The target is the ATP-binding protein of a gammaproteobacterial heme/hemin ABC transporter: MLKINSVGLTISAVPLLNNITIDCPRGSVTALMGPNGAGKTSLLKVISGEHKASQGEVEINRQSREDWKPAEIAQFMAVLPQSSTLEFSFTSEEVVALGRTPHATGTVRDAEIITAALAKVDASYLAQRSFVQLSGGEKQRVQLARVLAQIWDHCECEGDASTDGILLLDEPSAAFDLAHQLMLIEIVQQISARGVTVVMVMHDLNLAAKCADQMVFMNCGHCTAVGTVSELLTPELIKKVFSVDAEVITHPVQGTPMVVV

The starting binder is a nanobody, numbered sequentially along its chain: QLQLVESGGGLVQAGGSMRLSCAASGFSDALAMGWHRQAPGKQRELVAKINDDKITYDDSVKGRFTISRDNTKNTVYLQMNSLKVEDTAVYYCAAVSIDFGQFYAYWGQGTQVTVSS

Folding the sequences together gives this model.
């Protein structure tokens, strides 16, 4: 479970986040949305601890973010960055194996998990390929496998009842074709159903509507709106946040809101 | 503050030997450590690495170079024997650590190895 309490962030005198308050219950999927420069990635970095909040605090699993030791948090929180800059010479299998390093589960169990994680993201064929030479989409699938391997006990097994899995995804679908975008949505739905709390930055309103329990509209470092998909996907809020004239209809198959521009 | 400090580079005649060392400081534990090199006009390439319990060598150095690690000091060594002119390059130490739920590679400043004929 994840709580963001009145978080502000200023870097080099530039205010990037202003008084952000968001509650992400256990097993919820929260979509962070807004135009470029809205502060979405900065907020993920405050949650992960890469940036220290200038004001407010982040609470992770009923404890302040600052009170977690790095080794402890690495066992239950994983981050998929917008793009990979891991330049060390690894095979894809070795990149996925990095996700097991926070755990003491042994080489046999780790190998099973690494293989299963690669299969889950349609990347088994990449296992022996050089990671730095992969396409952006292939790198993202391998990194998705790595983050799943890192929190595997929360994704595929019963986790510790006192510790909830947390997954932070920064534009995870940007490099994916349609089939892999739907694969990502299915994975997110499956792991959230097992109690993993997911926060993800997305640009596609209709893709986010398929999996989000709540949406957060951000603009210029502010949280403009928080609510369910049905509450936020309105022509008025879309215009206010994205400067786009849109209609909202009922999805003909799913019955959920669908944005038409 | 995370730092990698290389030592041991310099000039050596072909057929000679040289040992490089690299100490990582500011890391709780480096997950992988190794050496890459970059010759003039070429891309940086792997020489040797230790990733957990697995050692990997580039084919061009197998049998001539040996990588080892002192886990108690977060230090990696590269013993280079039977050096060839083609081994002339800047040798970079690299280490991988986990920070903020992500994995990062950190690089040293590099040390020049020059093999004269």
């Amino acid at each position: 479970m994840l709580k963001i309490n009145s978080v502000g962030l200023t870097i080099s005198a530039v205010p990037l986040l202003n008084n952000i308050t968001i509650d992400c219950p256990r097993g919820s999927v929260t979509a962070l949305m807004g135009p470029n420069g809205a502060g979405k990635t900065s907020l993920l970095k405050v949650i992960s601890g890469e940036h220290k909040a200038s004001q407010g605090e982040v609470e992770i699993n009923r404890q302040s973010r600052e009170d977690w030791k790095p080794a402890e948090i690495a066992q239950f929180m994983a981050v998929l960055p917008q793009s990979s800059t891991l330049e060390f010479s690894f095979t894809s299998e070795e990149v996925v194996a990095l996700g097991r390093t926070p755990h003491a589960t042994g080489t046999v169990r780790d190998a099973e998990i690494i293989t299963a994680a690669l299969a889950k993201v349609d990347a088994s064929y990449l296992a022996q390929r050089s990671f730095v030479q992969l396409s952006g989409g292939e790198k993202q699938r391998v990194q998705l496998a790595r983050v799943l391997a890192q929190i595997w006990d929360h994704c595929e097994c019963e986790g510790d009842a006192s510790t909830d899995g947390i997954l932070l995804l920064d534009e995870p679908s940007a490099a994916f074709d349609l089939a892999h975008q739907l694969m990502l949505i299915e994975i997110v739905q499956q792991i959230s159903a097992r109690g993993v709390t997911v926060v993800m930055v997305m640009h596609d309103l209709n893709l986010a509507a398929k999996c989000a329990d709540q949406m957060v509209f951000m603009n210029c470092g502010h949280c403009t709106a928080v609510g369910t998909v049905s509450e936020l996907l309105t022509p008025e809020l879309i215009k206010k946040v994205f400067s786009v004239d849109a209609e909202v209809i009922t999805h003909p198959v799913q019955g959920t809101p669908m944005v038409v521009v | 503050q995370l730092q990698l400090v290389e030592s041991g580079g310099g000039l050596v005649q072909a057929g000679g030997s040289m040992r490089l060392s690299c100490a990582a400081s500011g890391f709780s534990d480096a997950l992988a450590m190794g050496w890459h090199r970059q010759a003039p006009g070429k891309q940086r390439e792997l020489v040797a690495k230790i990733n957990d319990d697995k050692i990997t060598y580039d084919d061009s150095v197998k049998g001539r170079f040996t990588i080892s690690r002192d886990n108690t000091k977060n230090t990696v060594y590269l013993q280079m024997n039977s050096l060839k002119v083609e081994d002339t390059a800047v040798y970079y130490c690299a280490a991988v650590s986990i920070d903020f739920g992500q994995f990062y590679a950190y690089w040293g400043q590099g040390t020049q190895v020059t093999v004269s004929s």

Every structure here, and every gain, loss or tie, is computed rather than measured.

What does L31T/A94L/F103V do, given that binder L31 touches target T101, A94 touches target F88, and F103 rests against target L98, G99 and R146? Predicted affinity falls sharply. T31 and L94 keep their partners, but V103 loses target G99, and hydrogen bonds to target S89 and R146 disappear elsewhere. Removing the ring or crowding target F88 could be responsible.

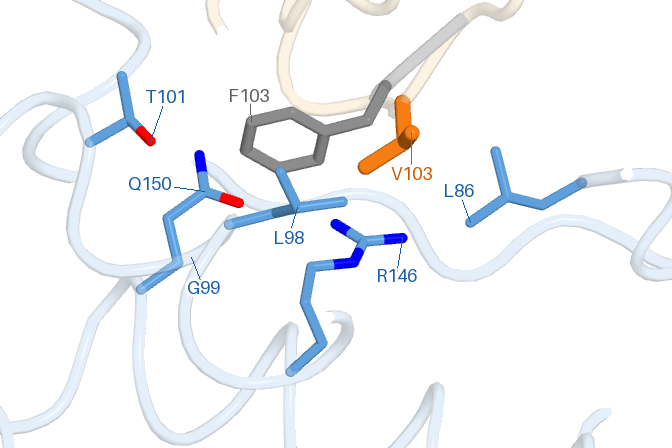
F103V is shown near target L98, G99 and R146, with the old side chain gray, the new one orange and target residues blue. The close-ups each come from a single predicted structure, whose polar contacts are dashed; the text goes by what most predictions agree on, which may be fewer bonds.

What about N51L/F103E/A105K, which replaces the same ring and two binder residues that only graze the target? This mutant is predicted to bind far worse. E103 forms a salt bridge with target R146, L51 meets target E94, and K105 reaches target T85, L86 and E87. The new charge pair seems poor compensation for lost aromatic packing and hydrogen bonds.

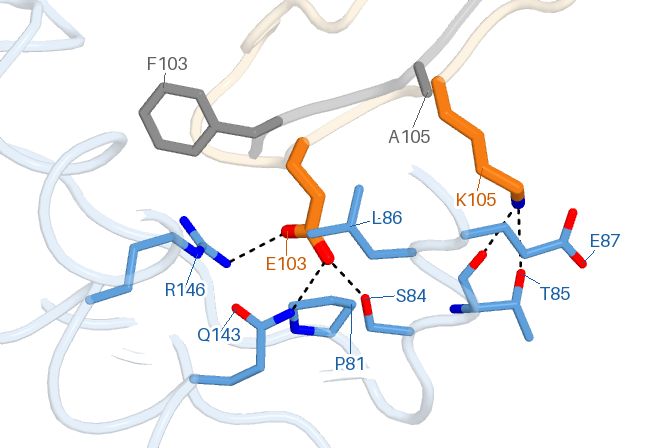
F103E/A105K is shown with target T85, L86, E87, Q143 and R146.

How does N51W/K54H/G101F fare, when binder N51 brushes target F90 and E94, K54 has no lasting partner, and the G101 backbone hydrogen-bonds to target V79 and R146? It is predicted to improve binding and becomes the template for further substitutions. W51 covers target F90, E94, A97 and L98, F101 settles against target S48, M77 and V79, and H54 stays unengaged. Burying two largely nonpolar patches probably outweighs the lost hydrogen bonds.

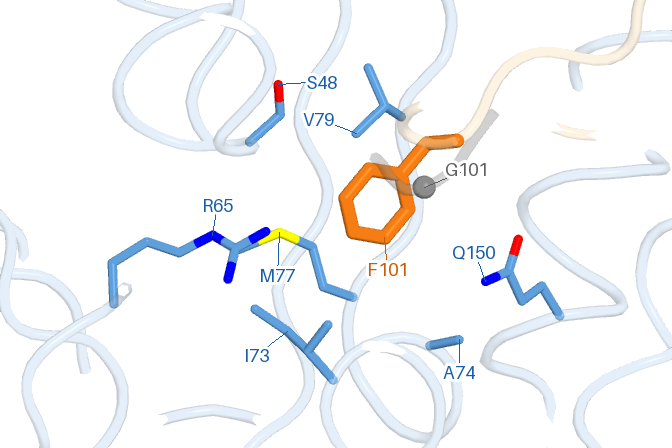
G101F is shown with target S48, M77 and V79.

What follows from K49N/A94L/A105G? Binder K49 pairs with target E94, hydrogen-bonds to the target S89 backbone and, like A94, touches target F88, while A105 is peripheral. The result is a much poorer predicted binder. The nanobody shifts, N49 finds no stable partner, and L94 moves to target F90, suggesting that the lysine, the small alanine or both hold it in place.

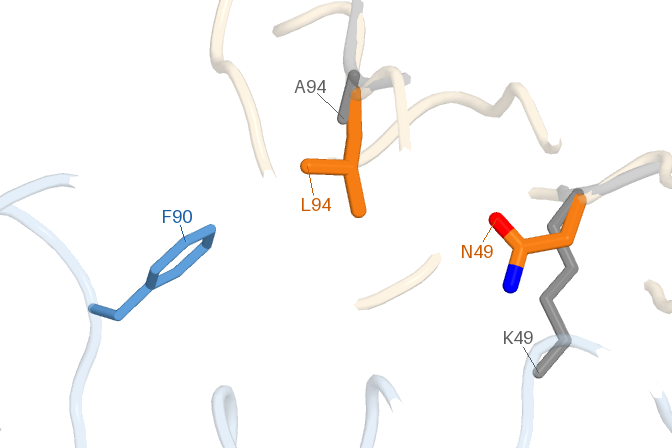
K49N/A94L is shown near target F90, with the old binder overlaid on the new pose.

And A94N/F100T/A105I, which changes the same two alanines and binder F100, a neighbor of target G49 and E50? It is expected to hurt badly. N94 stays on target F88, T100 turns to target P70, and I105 meets target L86 and E87. Binder H36 loses its packing against target F88 and S89, so a disturbed fit around that loop may be the cost.

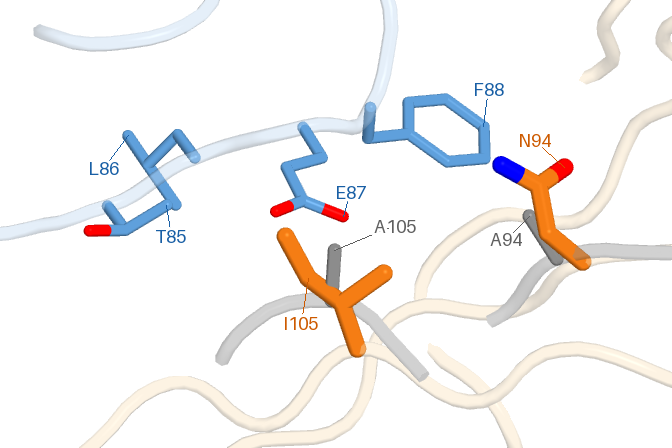
A94N/A105I is shown with target L86, E87 and F88.

Where does K49L/W51N/F100R lead, replacing the binder's salt-bridging lysine and its rings on target F90 and E50? Predicted affinity drops steeply. No reliable bound arrangement emerges, so there are no new contacts to interpret, though giving up several interactions at once is a plausible cause.

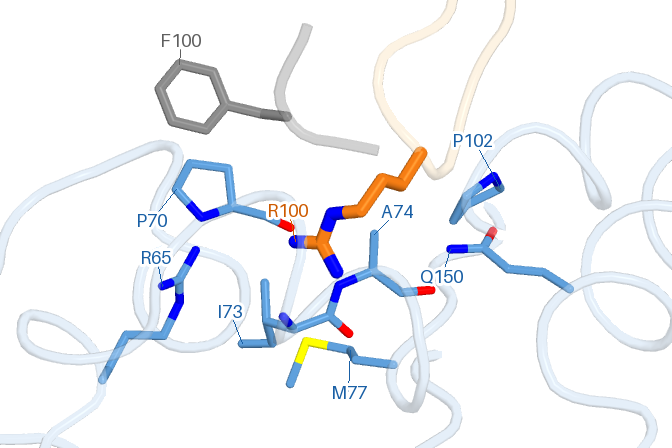
F100R is overlaid on the template's pose near target R65, P70 and I73.

What happens with F100G/F101L/F103Y, where the three binder rings lie, respectively, on target G49 and E50, on S48, M77 and V79, and on L98 and R146? Predicted binding is about unchanged, and the template stays. The G100 backbone hydrogen-bonds to target S48, L101 touches target A74, M77 and V79, and Y103 keeps its packing while hydrogen-bonding to the target L98 backbone. Rings at binder 100 and 101 appear dispensable in this combination.

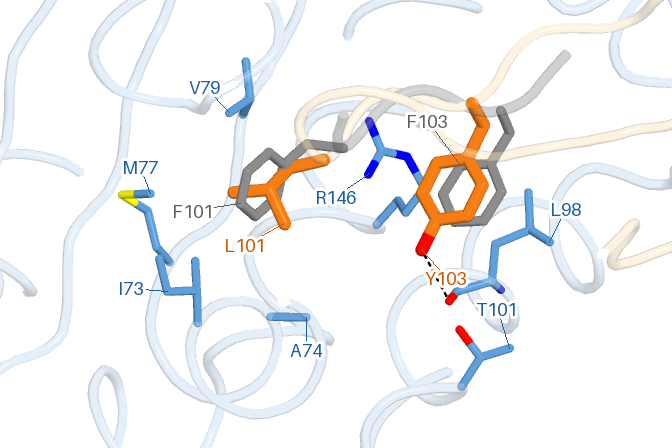
F101L/F103Y is shown with target A74, M77, V79, L98 and R146.

How about L31S/F101H/Y104M, which alters the binder's ring on target M77 and V79 along with two glancing contacts? It is predicted to impair binding. S31 and M104 remain marginal, while H101 keeps the ring's partners and hydrogen-bonds to the target S48 backbone. The contacts show no obvious loss, but a polar ring may suit this greasy patch less well.

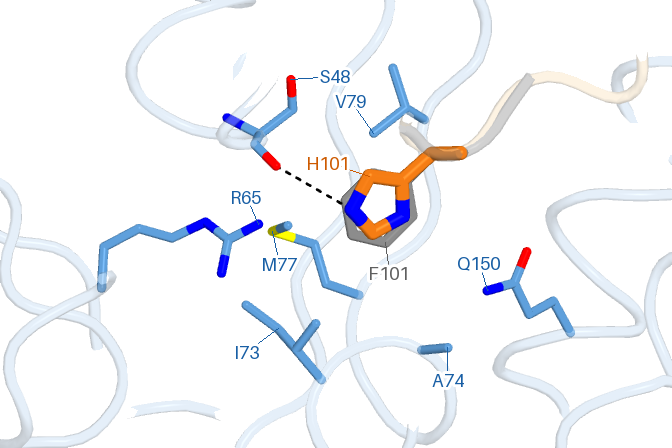
F101H is shown with target S48, M77 and V79.

What comes of G34E/V96K/F101Y, with binder G34 just reaching target F88, V96 against target F88 and F90, and F101 on the target M77 patch? This mutant is a far poorer predicted binder, with no dependable placement on the target. Long charged side chains beside the target's phenylalanines are likely suspects, although the tyrosine cannot be cleared.

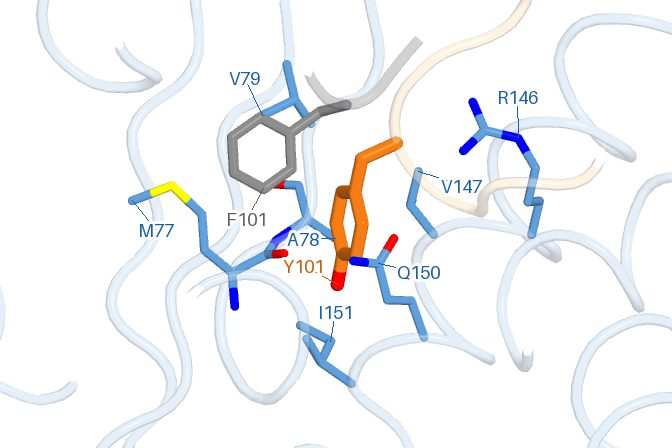
F101Y is overlaid on the template's pose near target M77, V79 and R146.

Which way does A95V/F101W/F103M go, given that binder A95 skims target F88, F101 covers target M77 and V79, and F103 lies on target L98 and R146? Predicted affinity falls. V95 has no steady partner, M103 keeps both of its own, and W101 adds target I73, A74 and a hydrogen bond to the S48 backbone. These contacts do not explain the decline; perhaps tryptophan is too bulky, or flexible methionine replaces a flat ring poorly.

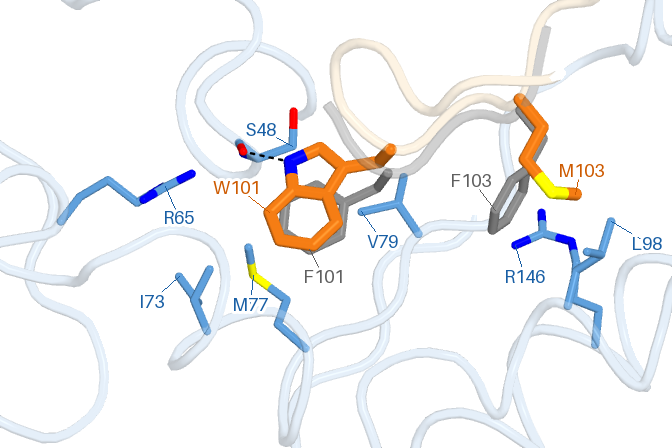
F101W/F103M is shown with target S48, I73, M77, L98 and R146.

What should we expect of W51I/V96M/F103Q, which changes binder residues lying across target F88, F90, A97 and L98? It is predicted to bind much worse. I51 no longer reaches target A97 or L98, M96 picks up that leucine, and Q103 leaves it for target L86 and Q143. Aromatic cover of target L98 seems hard to replace.

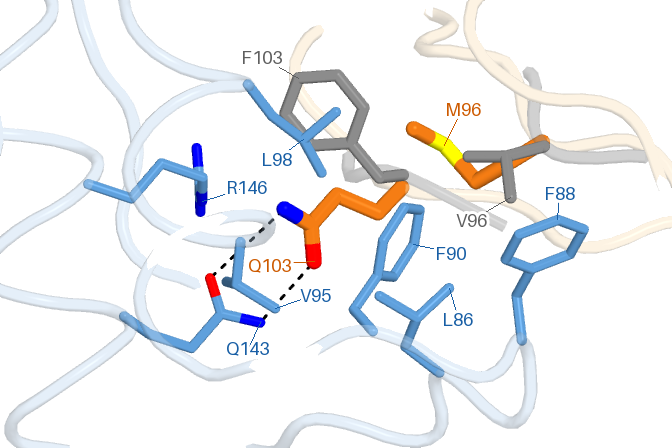
V96M/F103Q is shown with target F88, F90, L98, Q143 and R146.

And A32K/A95L/Y104M, where binder A32 nestles against target F88 and F90 and the other two hardly engage? These substitutions are expected to hurt greatly. K32 abandons both rings for target L98, while L95 and M104 gain nothing. The alanine's niche probably cannot house a long, charged side chain.

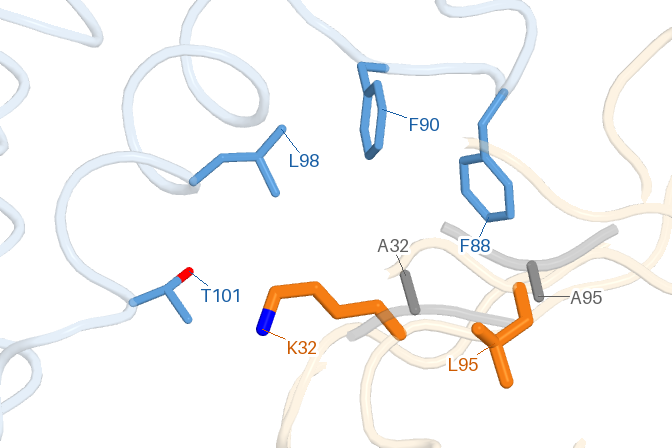
A32K/A95L is shown with target F88, F90 and L98.

What does W51F/F100H/F101L do to a binder whose three old rings rest around target F90, E50 and M77, respectively? Predicted affinity rises, and this mutant becomes the template. F51 retains the tryptophan's partners, H100 adds a hydrogen bond to the target G49 backbone, and L101 extends to target I73 and A74. Binder Q102 also regains its hydrogen bond to target E50. Leucine may fit the patch well, but it appeared in a neutral mutant too, so it cannot claim the gain alone.

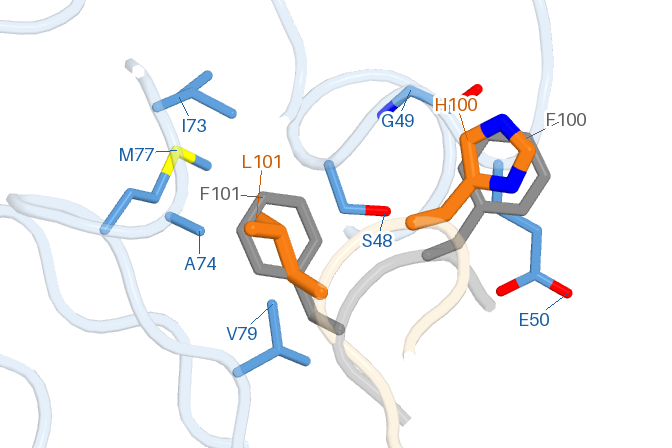
F100H/F101L is shown with target G49, E50, I73, A74 and M77.

What of L31V/D52R/I98F, when binder L31 touches target T101, D52 has no stable partner and I98 grazes target A74? Predicted affinity holds about level, so the template is kept. R52 forms a salt bridge with target D110 and F98 meets target A74 and P102, but V31 loosens and binder Q102 loses its hydrogen bond. Gains and losses may cancel.

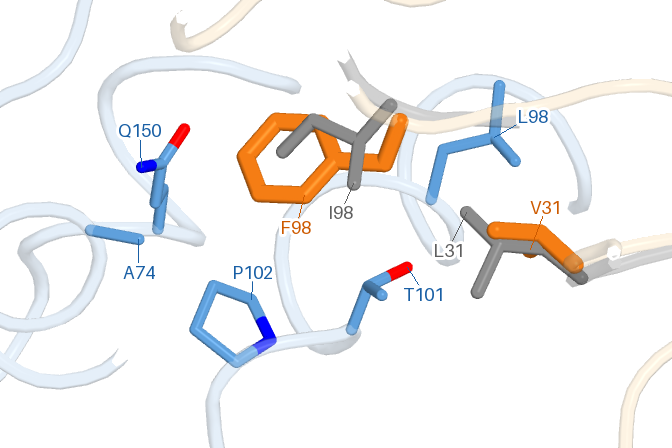
L31V/I98F is shown with target A74, T101 and P102.

The best design carries N51F/K54H/F100H/G101L and is predicted to bind far better than the start: QLQLVESGGGLVQAGGSMRLSCAASGFSDALAMGWHRQAPGKQRELVAKIFDDHITYDDSVKGRFTISRDNTKNTVYLQMNSLKVEDTAVYYCAAVSIDHLQFYAYWGQGTQVTVSS

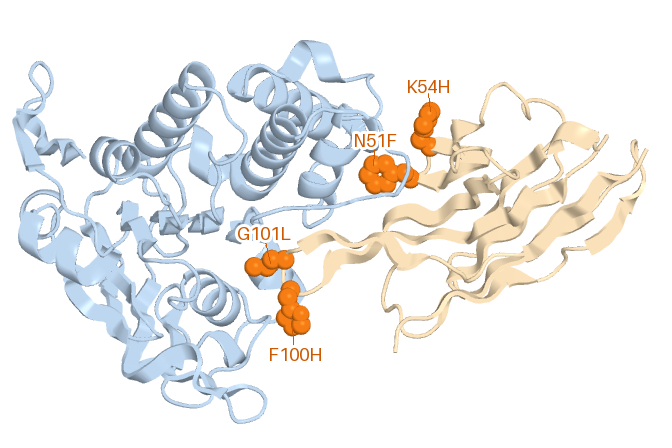
The final complex shows the target pale blue and the binder pale orange, with substituted side chains as orange spheres.

So what does this target want? The substitutions always come in groups, so each preference is an inference. The predictions favor aromatic rings at binder 51, over target F90, A97 and L98, and at 103, against target L98 and R146. They favor nonpolar leucine or phenylalanine at binder 101, on target M77 and V79, while 100 can take histidine. Around target F88 to F90, they favor keeping the binder's small A32, A94 and V96, its hydrogen-bonding H36, and K49 with its salt bridge to target E94. They disfavor new bulk or charge beside that loop, nonaromatic residues at binder 51 or 103, and polar or oversized rings at 101, even when new hydrogen bonds come with them.